User: What chemical problem does this site on an Actinomycetes NAD(P)-dependent oxidoreductase pose for a nanobody?

Target: MANGLAKAGVSRLVWVGLASLVATEDGTPLMDTPGYPQEYRGFFLAHAAAVEVFANSELDWVSIAPAGDFEHENPERTGTYRVVPASADSRISYADLALALIDEIDEPRHHQALLGIAPE

Starting nanobody: QVQLVESGGGLVQAGGSLRLSCAASERTSSIKVMGWFRQAPGKEREFVAAIIIIVGVADYADSVKGRFTISRDNNKNTISLQMNSLKPEDTAVYYCAAGSNPLDYRLSEEYDHWGQGTQVTVSS

Predicted complex (target, then binder):
């Protein structure tokens, strides 16, 4: 997959990732922290393996994920975001996450990293 | 060529702790997973723990969950295994391994590089 994208002329890969894979403040992935729900761990492990495949140095990649989860009740765009370590209690709207995604597409600032995104 | 060197083995009383380290001679993009296997006398080599290198997610054999913790230091091409609440049945030669297939990390045949092993002995 990664080699095929490079052969087609694609050099920047930006995608919406899983909060479960984002490192907390101490460097531990969120899914490995105490109390994190383990129901879908197999699914999260498969995504982790996929990241390892795409983390080839041939692509300039970045993963954009909520630092914790999406906000479902009042998902209003605030127009702001911060890049922060993962935290299970963090919430962000889809619209605000999309700002980070668009920014990294238009003006790459982060490279070869799994980002957690939260409101300012 | 990648060479793996284990350290930290030894003799410890049941209930005690040991920390194993494994240093890789170089980091390459082909190494996507590193882990620990062990082999007791007369038994097959068995999976202990693995860590997916870039993401840092870890997995463990059921027999060691909650007692062992694998960690990585990518700057030094090193993984560690913190072994707490050790039991006599943990007695074995522990091997560090590195491989390119993060999906089948429990299978020893999926690992391309192996250390020489370090002995861990847990006395009752």
């Amino acid at each position: 997959m990664a080699n095929g994208l490079a052969k087609a002329g694609v050099s920047r890969l930006v995608w919406v990732g899983l909060a479960s894979l984002v490192a907390t403040e101490d460097g531990t992935p969120l899914m490995d922290t105490p109390g994190y729900p383990q129901e879908y761990r197999g699914f999260f492990l498969a995504h982790a393996a996929a990241v390892e495949v795409f983390a080839n140095s041939e692509l300039d990649w970045v993963s954009i994920a909520p630092a914790g989860d999406f906000e479902h009740e009042n998902p209003e765009r605030t127009g702001t975001y911060r890049v922060v370590p993962a935290s299970a209690d963090s919430r962000i709207s889809y619209a605000d996450l999309a700002l980070a995604l668009i920014d990294e597409i238009d003006e790459p600032r982060h490279h070869q990293a799994l980002l957690g995104i939260a409101p300012e | 060529q990648v060479q793996l060197v284990e350290s930290g083995g030894g003799l410890v009383q049941a209930g005690g702790s040991l920390r194993l380290s494994c240093a890789a001679s170089e980091r390459t993009s082909s190494i996507k997973v590193m882990g620990w296997f062990r082999q007791a006398p007369g038994k097959e080599r068995e999976f202990v723990a693995a860590i997916i290198i870039i993401v840092g997610v870890a997995d463990y054999a059921d027999s060691v969950k909650g007692r062992f913790t694998i960690s990585r230091d990518n700057n030094k091409n090193t993984i560690s295994l913190q072994m707490n609440s050790l039991k006599p049945e943990d007695t074995a030669v522990y091997y560090c391994a590195a491989g390119s297939n993060p999906l089948d990390y429990r299978l020893s045949e999926e690992y391309d590089h192996w250390g020489q092993g370090t002995q861990v002995t847990v006395s009752s």

Reply: The nanobody must cover a largely nonpolar, alanine-rich helix while accommodating charged target residues D32, R41 and E52. Structures and binding effects here are computational predictions, not measurements. Numbering is sequential along each chain, and each candidate is compared with the parent, the best design so far.

User: Binder K32, in CDR1, rests against target E52. Is K to N at position 32 a gain-of-affinity mutation?

Reply: Yes, predicted affinity improves greatly, making this the parent. N32 still touches target E52, and both its side chain and the binder's I31 backbone hydrogen-bond to target N56. The short amide probably anchors CDR1 better than flexible lysine.

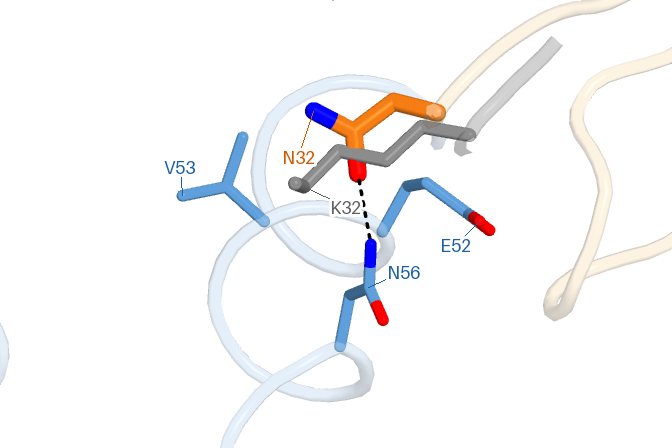
K to N at position 32 near target E52 and N56, with the old side chain gray, the new orange and target residues blue. Each close-up shows one of several predicted models, with close polar atoms joined by dashes; only those that persist from model to model count as bonds in the text.

User: Binder V55 in CDR2 contacts target L21, V51 and E52, and P102 in CDR3 contacts target A49. Does V to L at position 55, with P to D at position 102, raise, lower or preserve binding?

Reply: It lowers predicted binding sharply. L55 shifts toward target A48 and L114, D102 sits against target A49, and binder A58 loses its backbone bond to target D32. Either extra bulk or charge on a nonpolar surface could be responsible.

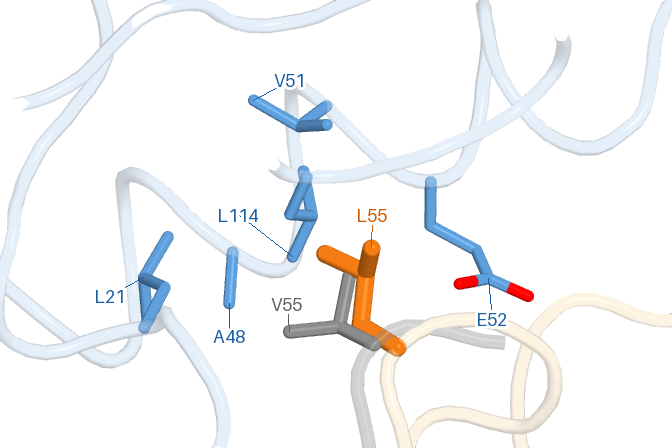
V to L at position 55, with target L21, V51 and L114.

User: Binder L103 in CDR3 lies on target A46 and A49. Would L to F at position 103 leave binding unaffected?

Reply: Yes, essentially, in the prediction, so the parent stays. The ring covers target A49 and A50 instead, apparently an even trade.

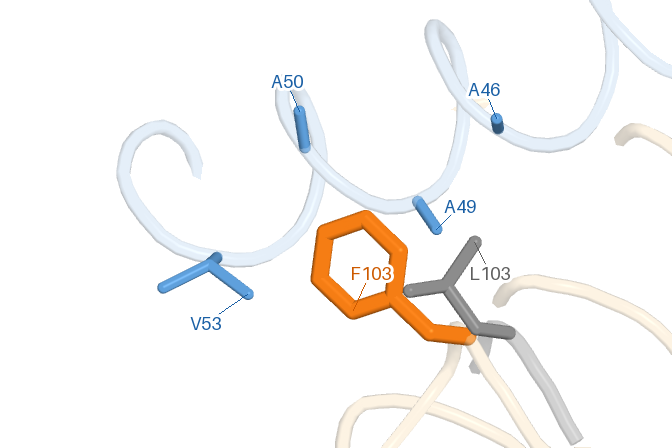
L to F at position 103, with target A46, A49 and A50.

User: Binder S29 in CDR1 bonds through its backbone to target N56, and I52 in CDR2 touches target A48 and E52. Do S to F at position 29 and I to F at position 52 gain affinity?

Reply: Yes, predicted affinity improves, and both enter the parent. F29 lies along target N56, S57 and E58, while F52 adds target A49. Either ring might help by covering more surface.

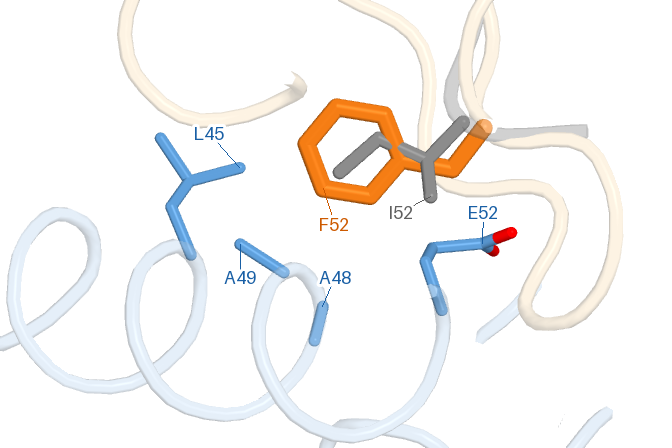
I to F at position 52, with target A48, A49 and E52.

User: Binder D59 in CDR2 has no stable target contact. What does D to E at position 59 do to binding?

Reply: It raises predicted binding and is carried forward. E59 forms a salt bridge with target R41 and leans on target L45. The extra methylene likely gives the carboxylate the reach it needs.

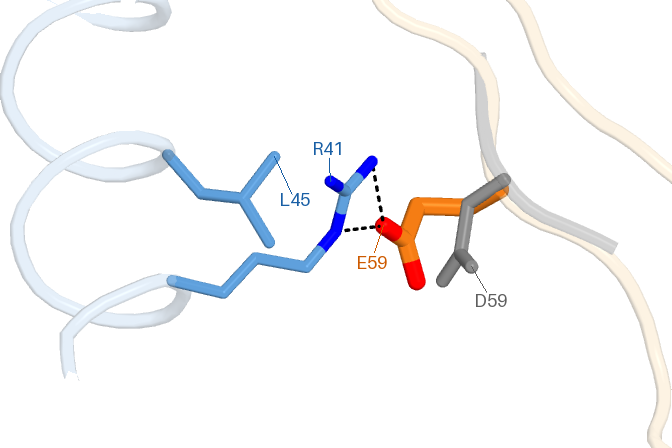
D to E at position 59, with target R41 and L45.

User: Binder I54 in CDR2 contacts target E52, A55, N56 and W61, with a backbone hydrogen bond to E52. Is binding indifferent to I to P at position 54?

Reply: No, predicted binding drops steeply, and the complex cannot be modelled reliably. Proline lacks a backbone NH and restricts the loop, which may disrupt bonding to target E52.

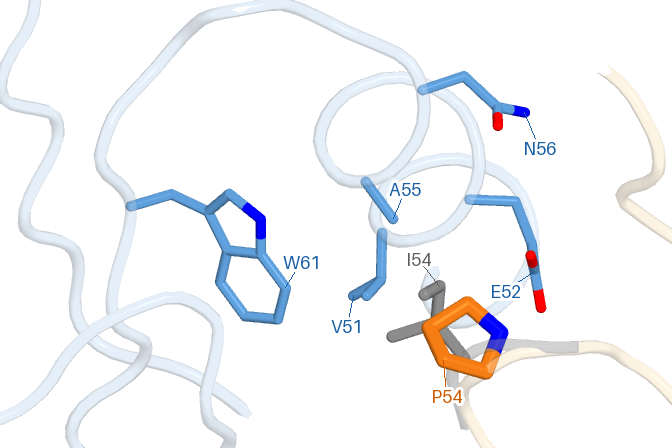
I to P at position 54, with target E52, A55 and W61.

User: Binder F29 covers target N56 through E58, while G56 in CDR2 grazes target P29, D32 and E52. Does affinity gain from F to P at position 29 with G to P at position 56?

Reply: No, predicted affinity falls. Binder P29 keeps only the backbone bond to target N56, and binder P56 meets target P29. Either proline could strain its loop.

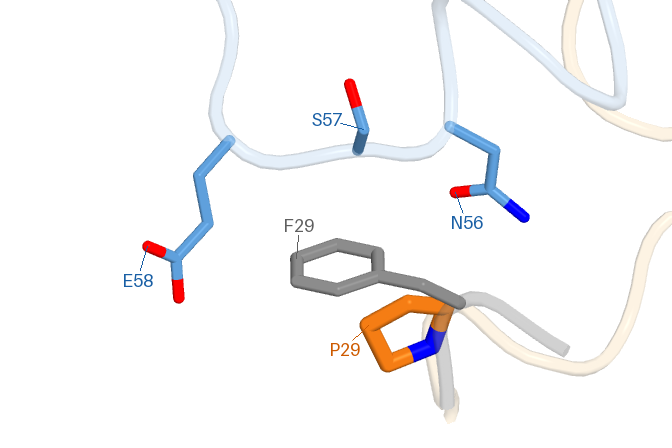
F to P at position 29, with target N56, S57 and E58.

User: Does F to S at position 29 alone, removing the ring from that same target loop, raise, lower or preserve binding?

Reply: It preserves predicted binding, although serine only brushes target N56. The parent keeps F29, but the earlier paired gain probably came from binder F52.

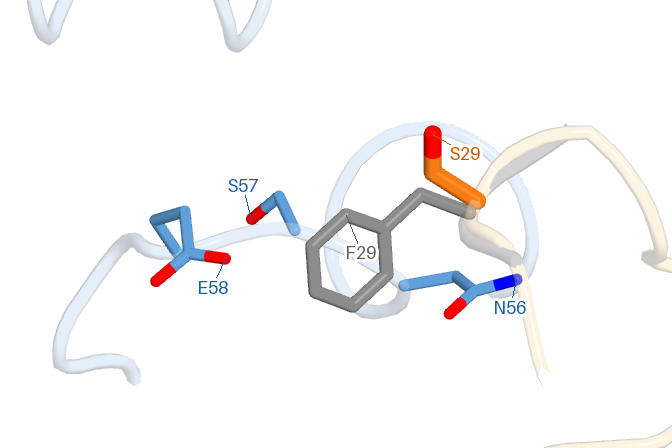
F to S at position 29, with target N56, S57 and E58.

User: Binder L103 still touches target A46 and A49. In the present parent, would L to F at position 103 leave binding unaffected?

Reply: Yes, computed binding is about the same, and leucine stays. The ring keeps both contacts and adds target A50, so extra coverage here seems to earn little.

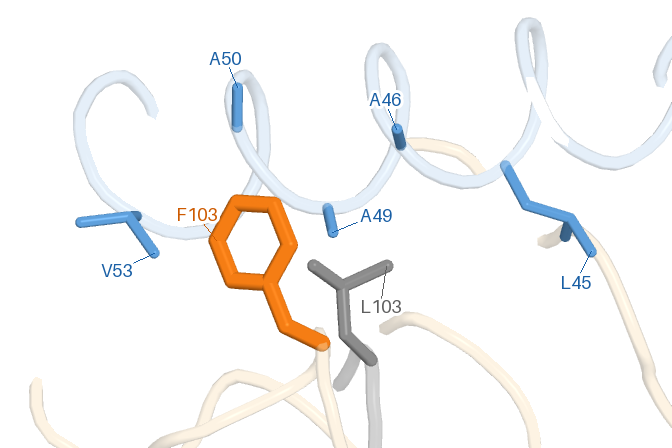
L to F at position 103, with target A46, A49 and A50.

User: Is L to Q at position 103, beside those same alanines, a gain-of-affinity mutation?

Reply: No, predicted affinity is unchanged. Glutamine scarcely reaches target A49, suggesting that this position contributes little.

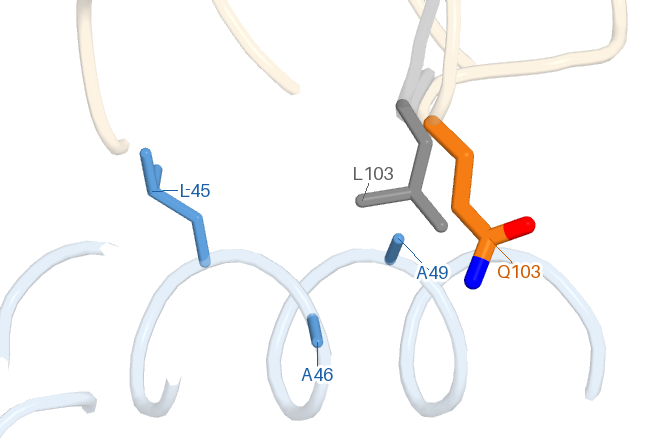
L to Q at position 103, with target A46 and A49.

User: Binder I54 sits against target E52, A55, N56 and W61. Which way does I to Q at position 54 move binding, if at all?

Reply: Predicted binding goes down. Q54 retains the backbone bond to target E52 and touches target A55 and W61, but no longer packs against E52 or N56. A branched nonpolar side chain probably fits this patch better than an amide.

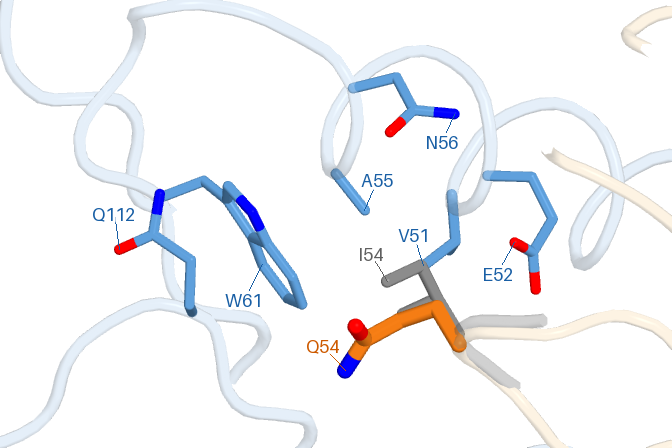
I to Q at position 54, with target E52, A55, N56 and W61.

User: Binder F29 lies on target N56 through E58, and F52 on target A48, A49 and E52. Would F to A at position 29 with F to E at position 52 leave binding unaffected?

Reply: No, predicted binding drops severely, with no trustworthy docked structure. Since serine is tolerated at 29, the likelier cause is replacing the ring at 52 with an acid beside target E52, though neither mutation is tested alone.

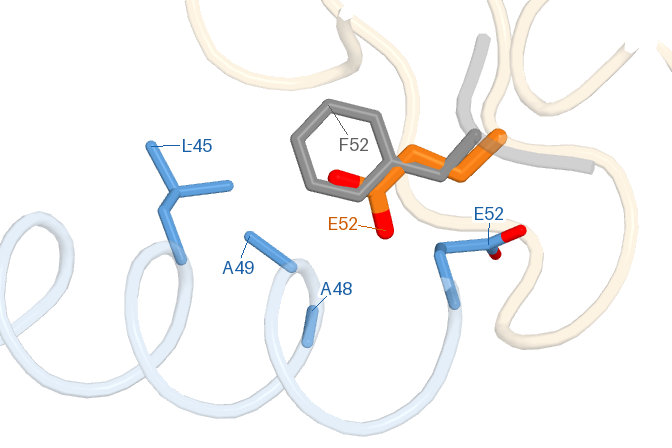
F to E at position 52, with target A48, A49 and E52.

User: Does L to I at position 103, over target A46 and A49, improve affinity?

Reply: No, modelled affinity holds steady. Isoleucine touches only target A49, again consistent with a permissive position.

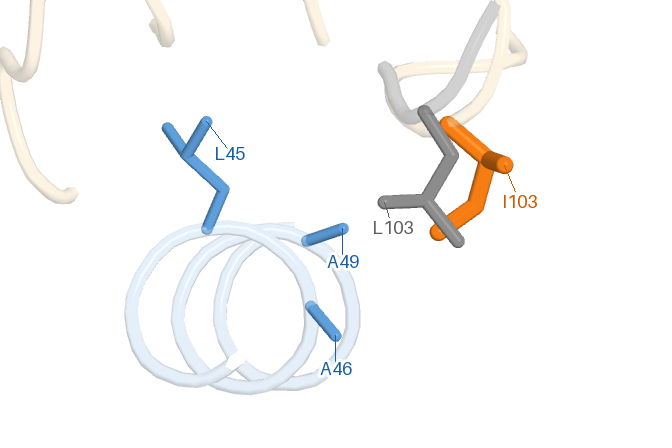
L to I at position 103, with target A46 and A49.

User: The backbone of binder A58 in CDR2 hydrogen-bonds to target D32 and R41. Does A to T at position 58 raise, lower or preserve binding?

Reply: It preserves predicted binding, and alanine stays. Threonine keeps both bonds and adds a side-chain bond to target D32, which may merely replace bonds to water.

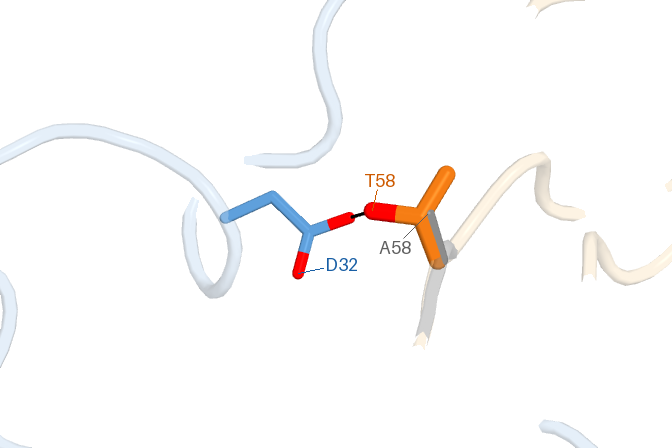
A to T at position 58, with target D32.

User: Binder G56 lightly contacts target P29, D32 and E52. Would G to D at position 56 leave binding unaffected?

Reply: No, binding is predicted to drop. Aspartate presses against target P29, as proline did. The loop may need glycine's small size or flexibility, and nearby target acids could also repel aspartate.

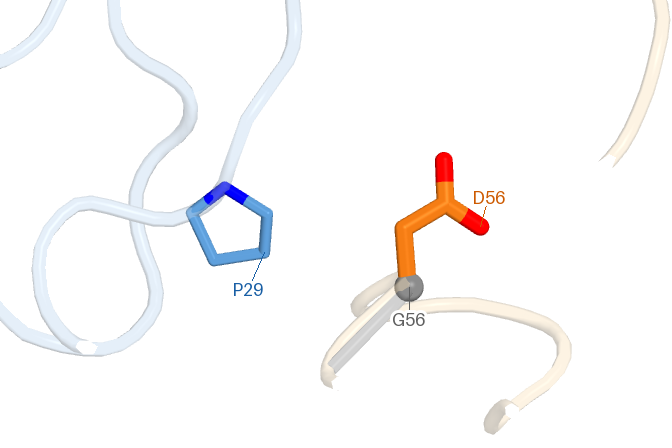
G to D at position 56, with target P29.

User: Binder I53 in CDR2 makes a backbone hydrogen bond to target E52. Is I to L at position 53 a gain-of-affinity mutation?

Reply: No, predicted affinity stays level. The bond persists, presumably because either side chain supports the same backbone shape.

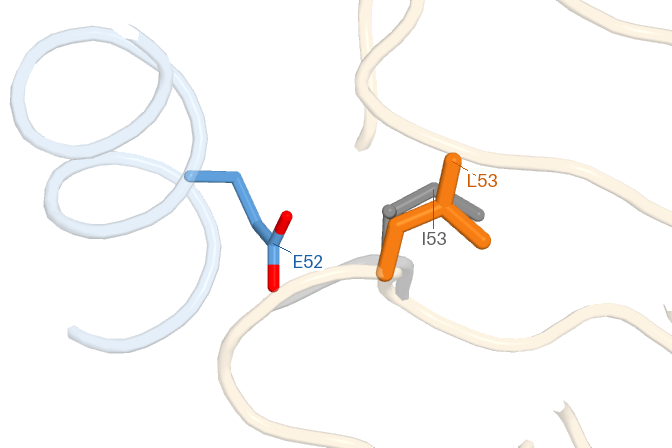
I to L at position 53, with target E52.

User: Binder P102 touches target A49 and E52, and L103 touches target A46 and A49. How does binding respond to P to A at position 102 with L to F at position 103?

Reply: Predicted binding is preserved. A102 keeps only target A49, while F103 adds target A50. Since F103 alone is neutral, the proline appears dispensable.

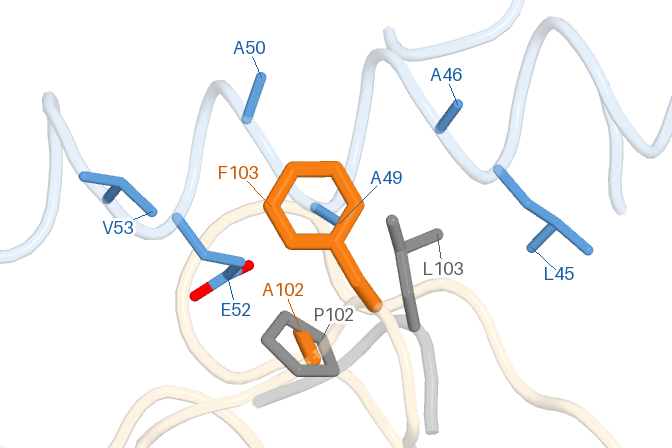
P to A at position 102 and L to F at position 103, with target A46, A49, A50 and E52.

User: Which design comes out best, and what does this target want?

Reply: The best carries binder N32, F29, F52 and E59, and is predicted to bind far better than the start.

Final nanobody: QVQLVESGGGLVQAGGSLRLSCAASERTFSINVMGWFRQAPGKEREFVAAIFIIVGVAEYADSVKGRFTISRDNNKNTISLQMNSLKPEDTAVYYCAAGSNPLDYRLSEEYDHWGQGTQVTVSS

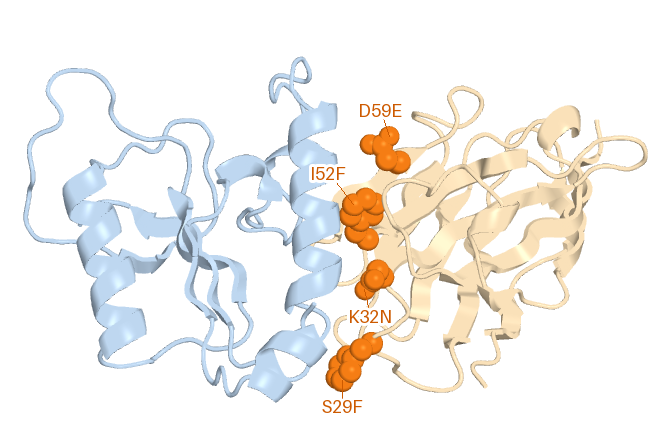
The final complex, with the target pale blue, the binder pale orange and side chains that differ from the start as orange spheres.

The predictions favor an interface led by CDR2. Backbone bonds from binder positions 53 to 55 hold target E52, and those from 58 hold target D32 and R41. Around them, the binder does best with an aromatic ring at 52 over the target's alanines, nonpolar isoleucine at 54 near target W61, glycine at 56, and glutamate at 59 to reach target R41. In CDR1, asparagine at 32 pairs with target N56.

Binder position 103 tolerates varied side chains, and the ring at 29 is optional. The predictions argue against proline or glutamine at 54, aspartate at 56, and probably an acid at 52. Leucine at 55, aspartate at 102 and proline at 29 or 56 remain suspect, having fared poorly only in pairs.